Design review of a minibinder against a Streptomyces anti-sigma factor antagonist

The starting design was a 65-residue minibinder that laid three helices against an anti-sigma factor antagonist from Streptomyces. All structures and binding outcomes here were computed, and none came from a measurement.

Target sequence: MAVAGGIDYDTCDTLQQTLEITDPSLPRVVVDMRQVTFMDSSGINVLLAAYRAHRGAGGWLRLAGTTGAALRALQIVGLDTVIDCHETVDQALRA

Starting binder sequence: MSEYEIKRAKKKIYKRSEKEQKEYVEEQGLSEEEQKKILYEHYKNLEQLFEDEDIFLKIYKKFNN

This is the structural model for those sequences.
């Protein structure tokens, strides 16, 4: 799944809806962060909630291509140590 | 870890991350109102992170290494 631009208070509802589990049998998702240039605490909350929901359903949520300001936002709370972060989507899928 | 050690570790994480979060939002040129919302949400995120022991331990290891 690809995300672009800023993930903030005004845009995080769309991300949240996109990350909702639609197939509960095995919810596995890679979030392509390559075009995400900014992320705030609202975006962090959405990612954390989605991570927990996928883990709780027996699946996983992973990130790919997180850099710059978005990576720094994750590092500020330590979420980069919790959610698997990979350089590419293919690496995240194969992990 | 004792209850005291956990409480102290959480306090350190709150304090350090708040400083970094303030610097981050100031660098983005956000309005004062937007900065307040982000800081409020930041604290709520940390509370949720710390409710999960596995998540807390991973974060704890980062901030103590």
């Amino acid at each position: 799944m690809a995300v672009a631009g800023g993930i903030d208070y005004d845009t995080c509802d769309t991300l949240q809806q996109t990350l909702e589990i639609t197939d509960p049998s095995l919810p596995r998702v890679v979030v392509d962060m390559r075009q995400v240039t900014f992320m705030d605490s609202s975006g962090i909350n959405v990612l954390l909630a989605a991570y927990r929901a996928h883990r709780g359903a027996g699946g996983w949520l992973r990130l790919a291509g997180t850099t710059g300001a978005a990576l720094r936002a994750l590092q500020i709370v330590g979420l980069d140590t919790v959610i698997d972060c990979h350089e590419t989507v293919d690496q995240a899928l194969r992990a | 870890m004792s209850e005291y050690e956990i409480k102290r570790a959480k306090k350190k994480i709150y304090k350090r991350s708040e400083k970094e979060q303030k610097e981050y939002v100031e660098e983005q040129g956000l309005s004062e109102e937007e900065q307040k919302k982000i800081l409020y949400e930041h604290y709520k995120n940390l509370e949720q992170l710390f409710e999960d022991e596995d998540i807390f331990l991973k974060i704890y290891k980062k901030f103590n290494n």

Binder helix 1 gathered around target Ile76, with its Tyr24 reaching across to target Phe38 and Met39. Helix 2 ran past target Ser41, Asn45, Leu48 and Val77, and helix 3 covered target Gly78 to Val82. Each step was made from, and compared with, the best design so far, called the reference.

Step 1 made S17V and Y24W, which, per the model, probably lowered affinity greatly. Binder Ser17 had rested on target Ile76, while binder Tyr24 had lain among target Phe38, Arg72, Ala73 and Ile76 and hydrogen-bonded to the Met39 and Ala69 backbones. The variant could not be placed reliably. Tryptophan is bulkier and lacks the hydroxyl, a plausible cost, though valine may have shared the blame.

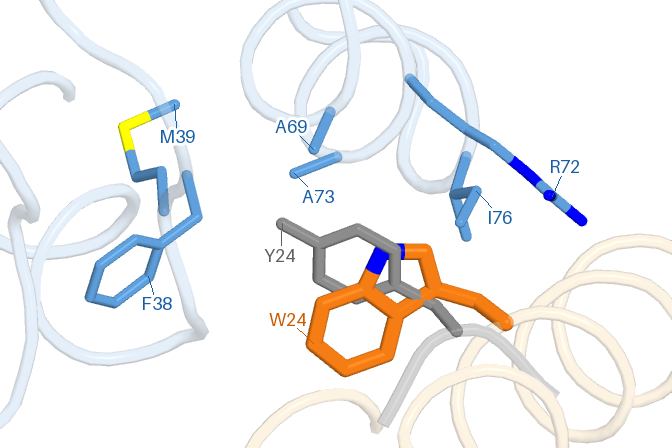
Y24W is shown near target Phe38, Met39 and Ile76, with the old side chain gray, the new one orange and target residues blue. Each close-up shows one of several predicted models, with close polar atoms joined by dashes; the text follows the consensus of the predictions, so the two can differ.

Step 2 put I59V and K62M on the binder, and predicted binding fell far below the reference. Binder Ile59 had covered target Gly78 and Val82, and binder Lys62 had bonded to the target's Gln75 backbone and paired with Asp80. No trustworthy arrangement emerged. Methionine's side chain can make neither polar interaction, which may have mattered.

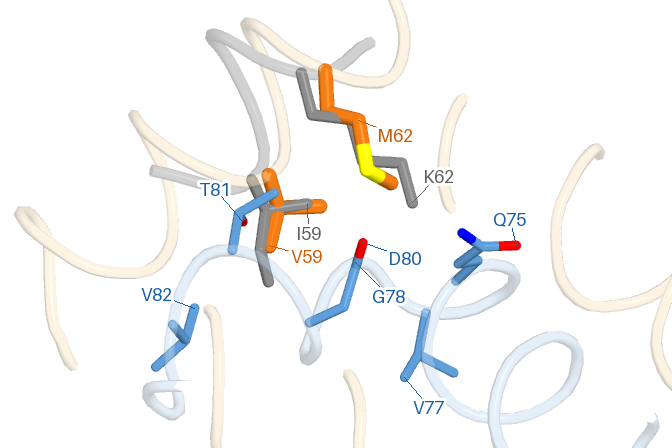
K62M and I59V are shown near target Gln75, Gly78, Asp80 and Val82.

Carrying Q48I and I55N in step 3, the binder was predicted to bind better than the reference. Binder position 48 traded a hydrogen bond to target Asn45 for packing against target Leu48 and Arg52, while binder Asn55 kept isoleucine's contact with target Val82. Among other shifts, binder Glu51 formed a salt bridge with target Arg52. Isoleucine plausibly suited the leucine and the arginine's nonpolar stem, though neither mutation was tested alone. Both were carried forward.

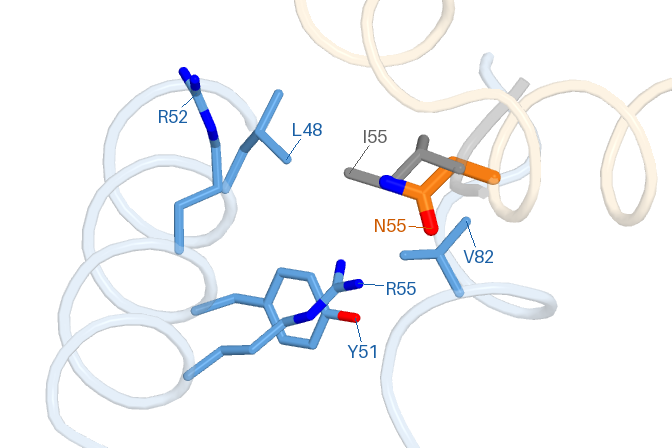
I55N is shown near target Tyr51, Arg55 and Val82.

In step 4, the E20L and D52A variant seemed, in the prediction, to bind much less strongly than the reference. Binder Glu20 had leaned on target Ile76, and Asp52, in a binder loop, had paired with target Arg55. The new placement was uncertain, but alanine cannot form that salt bridge, a likely contributor.

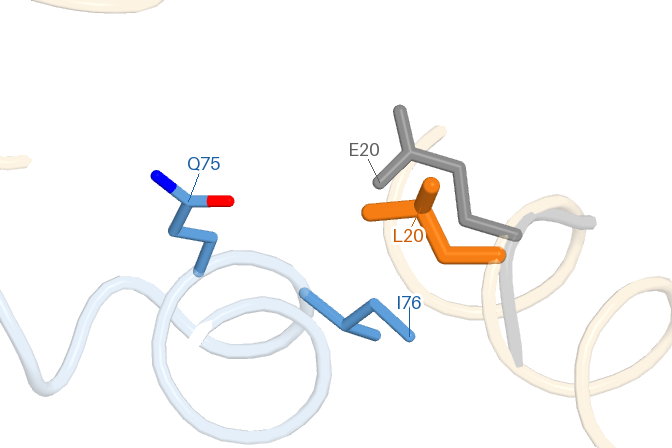
E20L is shown on the earlier design's pose, near target Gln75 and Ile76.

For step 5, our model estimated that E41Q and H42N boosted binding. Binder Gln41 stayed on target Ser41 and also reached target Asn45, while binder Asn42 only grazed target Val77, where histidine had packed. Binder Ser17 gained a hydrogen bond to the target's Ile76 backbone and binder Phe63 met target Val77, although binder Gln21 and Tyr24 lost bonds to target Ser41 and Ala69, respectively. A neutral amide may have suited the uncharged polar patch around target Ser41 better than an acid. Both mutations were kept.

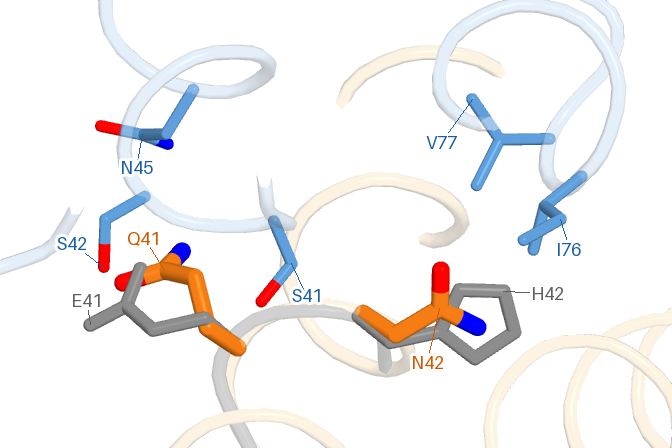
E41Q and H42N are shown near target Ser41, Asn45 and Val77.

Step 6 made Q41I and K62H, which, per the model, probably lowered affinity sharply. They removed the binder amide beside target Ser41 and Asn45 and the lysine paired with target Asp80. With no dependable structure, this step could not show which loss mattered.

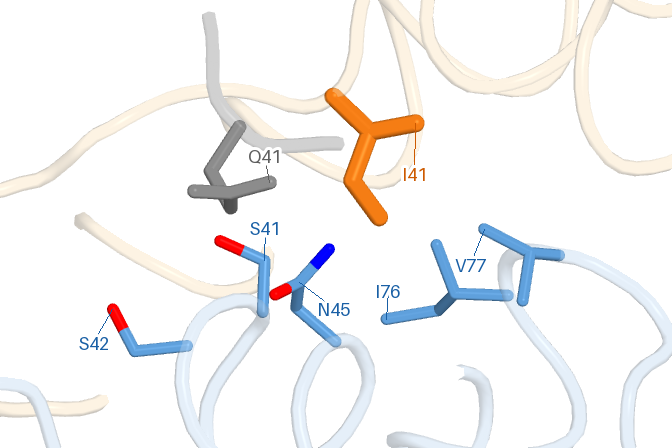
Q41I is shown on the earlier design's pose, near target Ser41, Ser42 and Asn45.

Step 7 put E20K and Q41I on the binder, and predicted binding went down. Binder Lys20 kept only a glancing contact with target Ile76, while binder Ile41 lay against target Ser41, Ser42 and Asn45. Covering these polar groups with a side chain unable to hydrogen-bond may have been unfavorable.

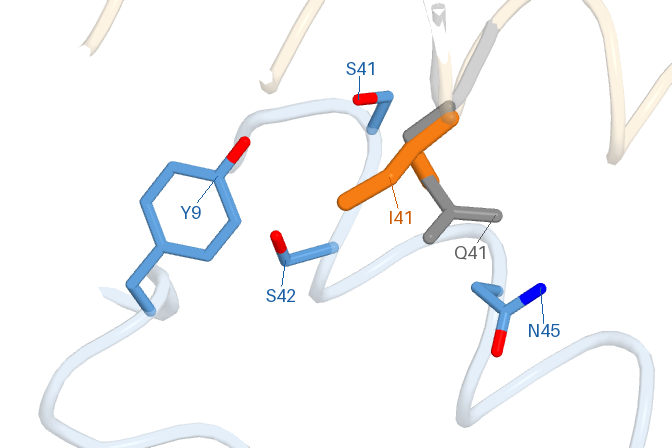
Q41I is shown near target Tyr9, Ser41, Ser42 and Asn45.

Carrying S17L and N55I in step 8, the binder was expected to bind far worse than the reference. Binder Ser17 had bonded to the target's Ile76 backbone, and binder Asn55 had touched target Val82. The complex was poorly defined, but losing the small hydrogen-bond donor was a plausible cause.

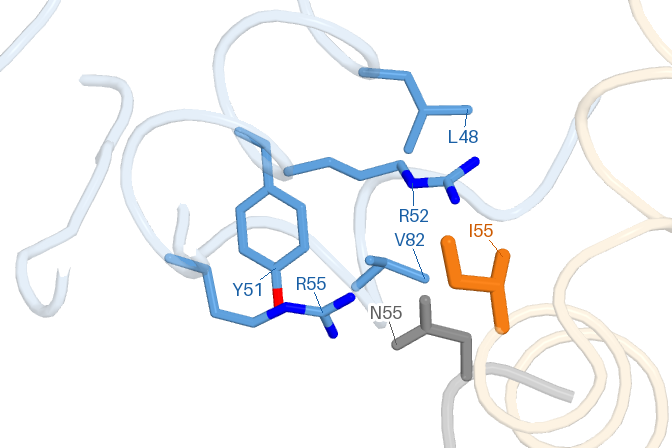
N55I is shown near target Leu48, Tyr51, Arg55 and Val82.

In step 9, the modelled S17M and N55I variant appeared to bind much less strongly than the reference. Binder Met17 rested on target Ile76 without serine's backbone bond. Binder Ile55 still met target Val82, but binder Leu49 no longer did. Since steps 8 and 9 shared N55I, the damage could not be assigned to position 17 alone.

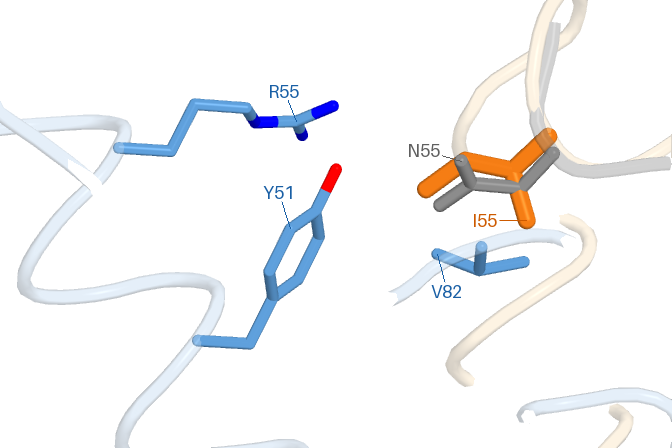
N55I is shown near target Tyr51, Arg55 and Val82.

For step 10, our model estimated that E20K and L46Y greatly diminished binding. Binder Lys20 stayed on target Ile76, and binder Tyr46 kept leucine's contact with target Val77 while adding a bond to its backbone. However, binder Leu49 left that valine and binder Ser17 lost its hydrogen bond. The larger ring may have displaced its neighbors.

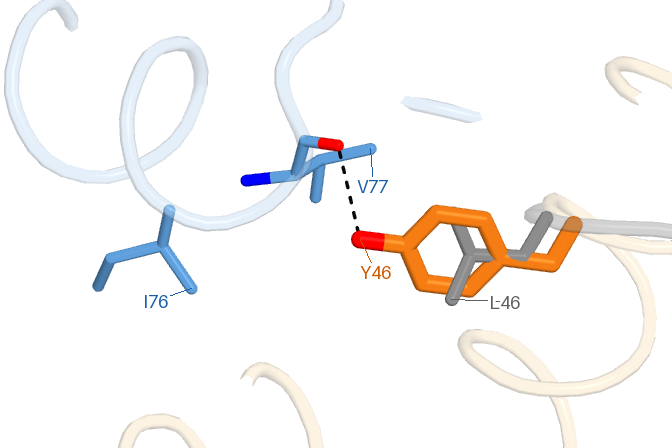
L46Y is shown near target Ile76 and Val77.

Step 11 made Y24I and D52H, which, per the model, probably lowered affinity. Binder Ile24 still met target Phe38 and Ile76 but fell short of Met39 and Arg72, and binder Glu27 lost its salt bridge to that arginine. Binder His52 merely brushed target Arg55. Both tyrosine's reach and aspartate's charge may have been missed.

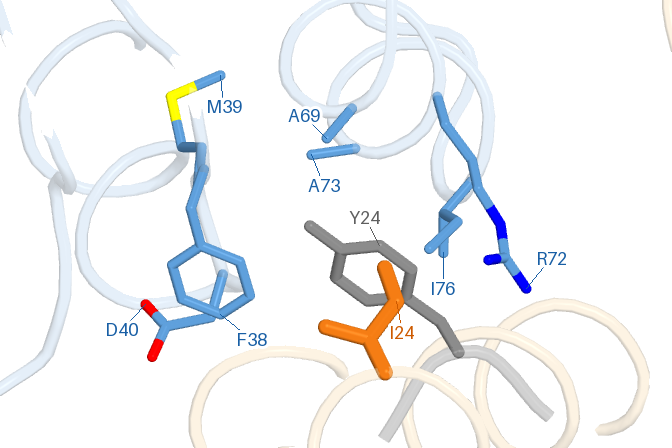
Y24I is shown near target Phe38, Met39, Arg72 and Ile76.

Step 12 put Q21L and N45S on the binder, and computed binding dropped steeply. Binder Gln21 had touched target Ile76, and binder Asn45 had hydrogen-bonded to the target's Ser41 backbone and the target's own Asn45. No convincing placement was found. Serine may have been too short to span those partners.

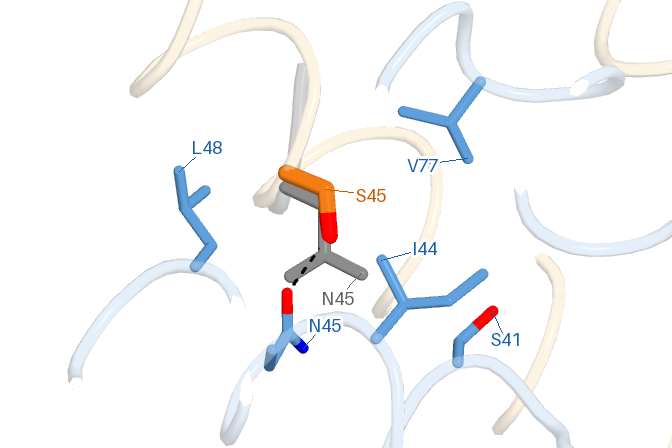
N45S is shown near target Ser41, Ile44 and Asn45.

Carrying I59V and K62H in step 13, the binder was predicted to bind better than the reference. Binder Val59 only skimmed target Gly78 and Val82, where isoleucine had packed. Binder His62 gave up the salt bridge to target Asp80 but lay against Gln75, Gly78 and Thr81 and bonded to the Gln75 backbone. Binder Lys58 gained a backbone hydrogen bond with target Thr81. The contrast with step 2 suggested that a polar ring fitted here better than methionine, though the backgrounds differed. Both mutations entered the reference.

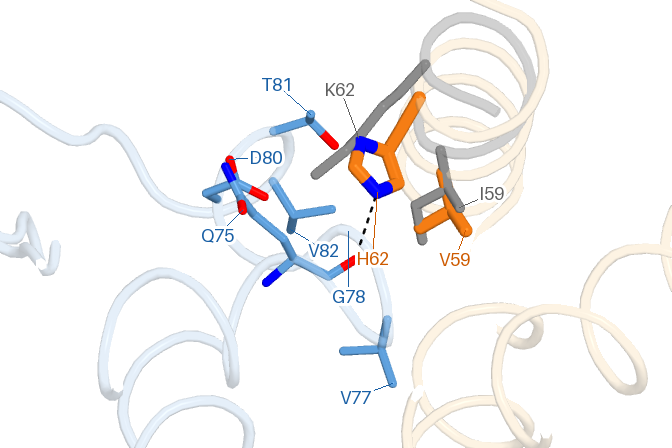
K62H and I59V are shown near target Gln75, Gly78, Thr81 and Val82.

In step 14, the E20H and D52Q variant seemed, as modelled, to bind far less strongly than the reference. Binder His20 hardly reached target Ile76, and binder Gln52 reduced the salt bridge with target Arg55 to a hydrogen bond. Binder Asp54 took over that pairing, but binder Leu49 left target Val77 and binder Lys58 left target Thr81, suggesting a costly shift.

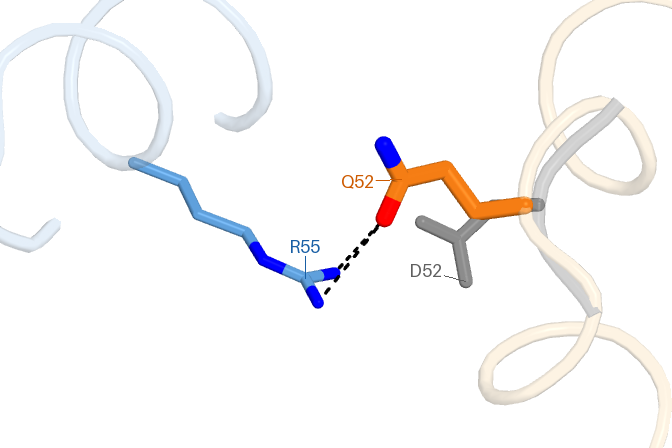
D52Q is shown beside target Arg55.

For step 15, our model estimated that N42D and N45S severely diminished binding. Binder Asn42 had sat lightly by target Ser41, Ile76 and Val77, where a charge may have been unwelcome. Serine again replaced the binder amide that linked target Ser41 and Asn45. The structure was too uncertain to confirm either explanation.

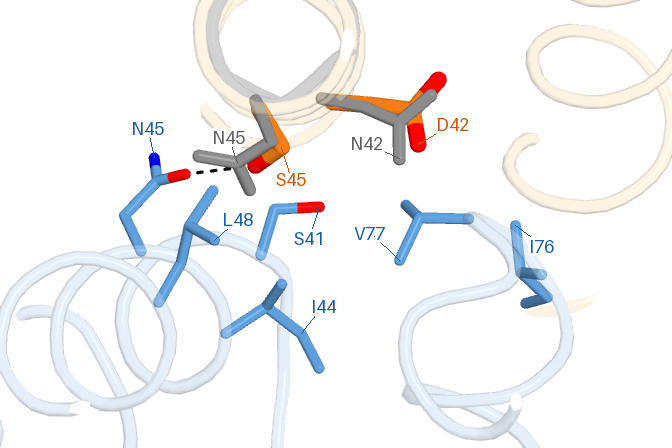
N45S and N42D are shown near target Ser41, Asn45, Ile76 and Val77.

Step 16 made Q21M and Q41I, which, per the model, probably lowered affinity. Binder Met21 touched target Ile76 as glutamine had, while binder Ile41 kept target Ser41 but lost target Asn45. Binder Lys58 also lost its bond with target Thr81. Isoleucine again looked a poor match for the polar patch.

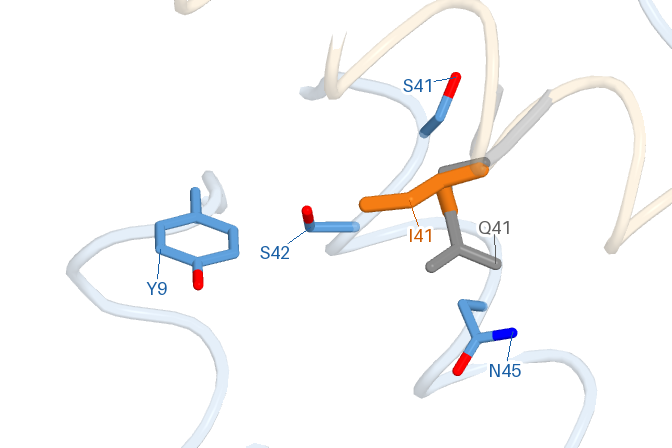
Q41I is shown beside target Tyr9, Ser41, Ser42 and Asn45.

Step 17 put Q21M and D54E on the binder, and predicted binding went down. Binder Met21 stayed on target Ile76, and binder Glu54 paired with target Arg55, where aspartate had made no lasting contact. As in step 14, this pairing came with binder Leu49 leaving target Val77 and binder Lys58 leaving target Thr81, losses that may have outweighed it.

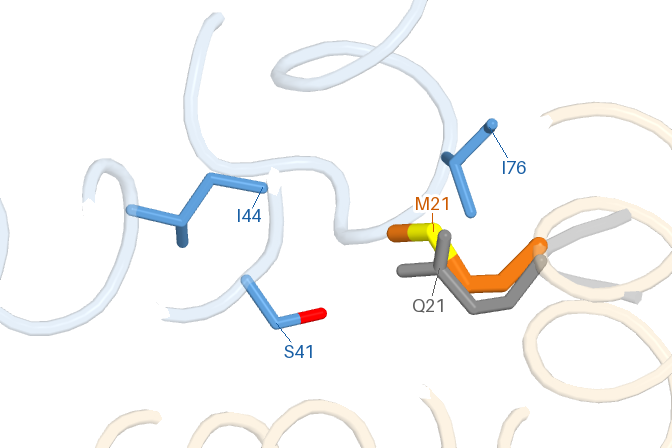
Q21M is shown near target Ser41, Ile44 and Ile76.

Carrying E18Y and Q28H in step 18, the binder was expected to bind much like the reference. Binder position 18 made no consistent target contact before or after, and binder His28 rested on target Phe38 as glutamine had. Neither mutation was kept.

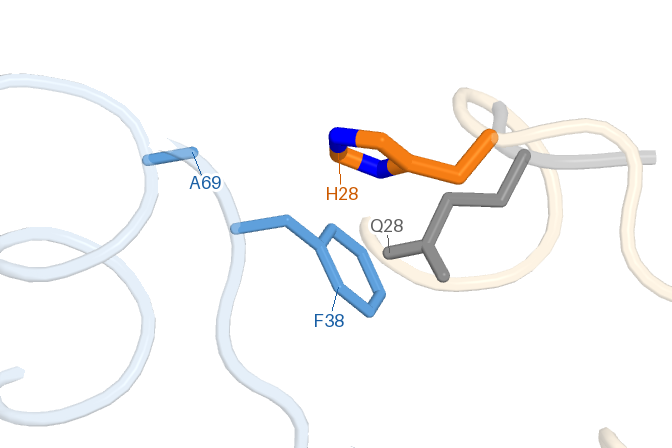
Q28H is shown near target Phe38 and Ala69.

In step 19, the Q28H and Q41I variant appeared, in the prediction, to bind much less strongly than the reference. The binder glutamines had met target Phe38 and the target's Ser41 and Asn45, respectively, and the variant had no reliable placement. Since Q28H had been tolerated in step 18, suspicion fell on Q41I, though the contacts did not explain the size of the drop.

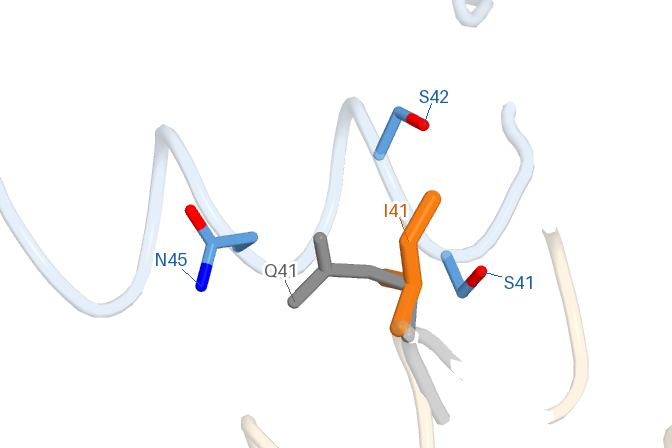
Q41I is shown on the earlier design's pose, beside target Ser41, Ser42 and Asn45.

The best design was the reference from step 13, carrying E41Q, H42N, Q48I, I55N, I59V and K62H. It was predicted to bind far better than the start, with a confidently modelled interface.

Final binder sequence: MSEYEIKRAKKKIYKRSEKEQKEYVEEQGLSEEEQKKILYQNYKNLEILFEDEDNFLKVYKHFNN

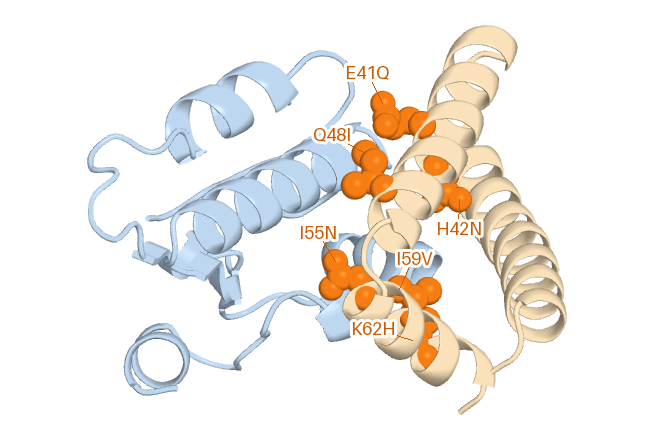
The whole final complex is shown with the target pale blue, the binder pale orange and the side chains that differ from the start as orange spheres.

Because mutations came in pairs, preferences at single positions remained inferences. On binder helix 1, the predictions favored a small donor, Ser17, for the target's Ile76 backbone, with binder Glu20 and Gln21 alongside. They also favored binder Tyr24, whose ring and hydroxyl suited target Phe38 and Met39. On helix 2, they favored neutral amides at 41, 42 and 45 near target Ser41, and aliphatic side chains at 46, 48 and 49 over target Leu48 and Val77. Binder acids at 27, 51 and 52 met target Arg72, Arg52 and Arg55, respectively. On helix 3, the favored combination was binder Asn55, Val59 and His62, with Lys58 holding target Thr81.

The predictions argued against isoleucine at binder position 41, serine at 45, nonpolar replacements at 17 and loss of the acid at 52. They also disfavored new polar bonds that came at the expense of binder Leu49 packing against target Val77.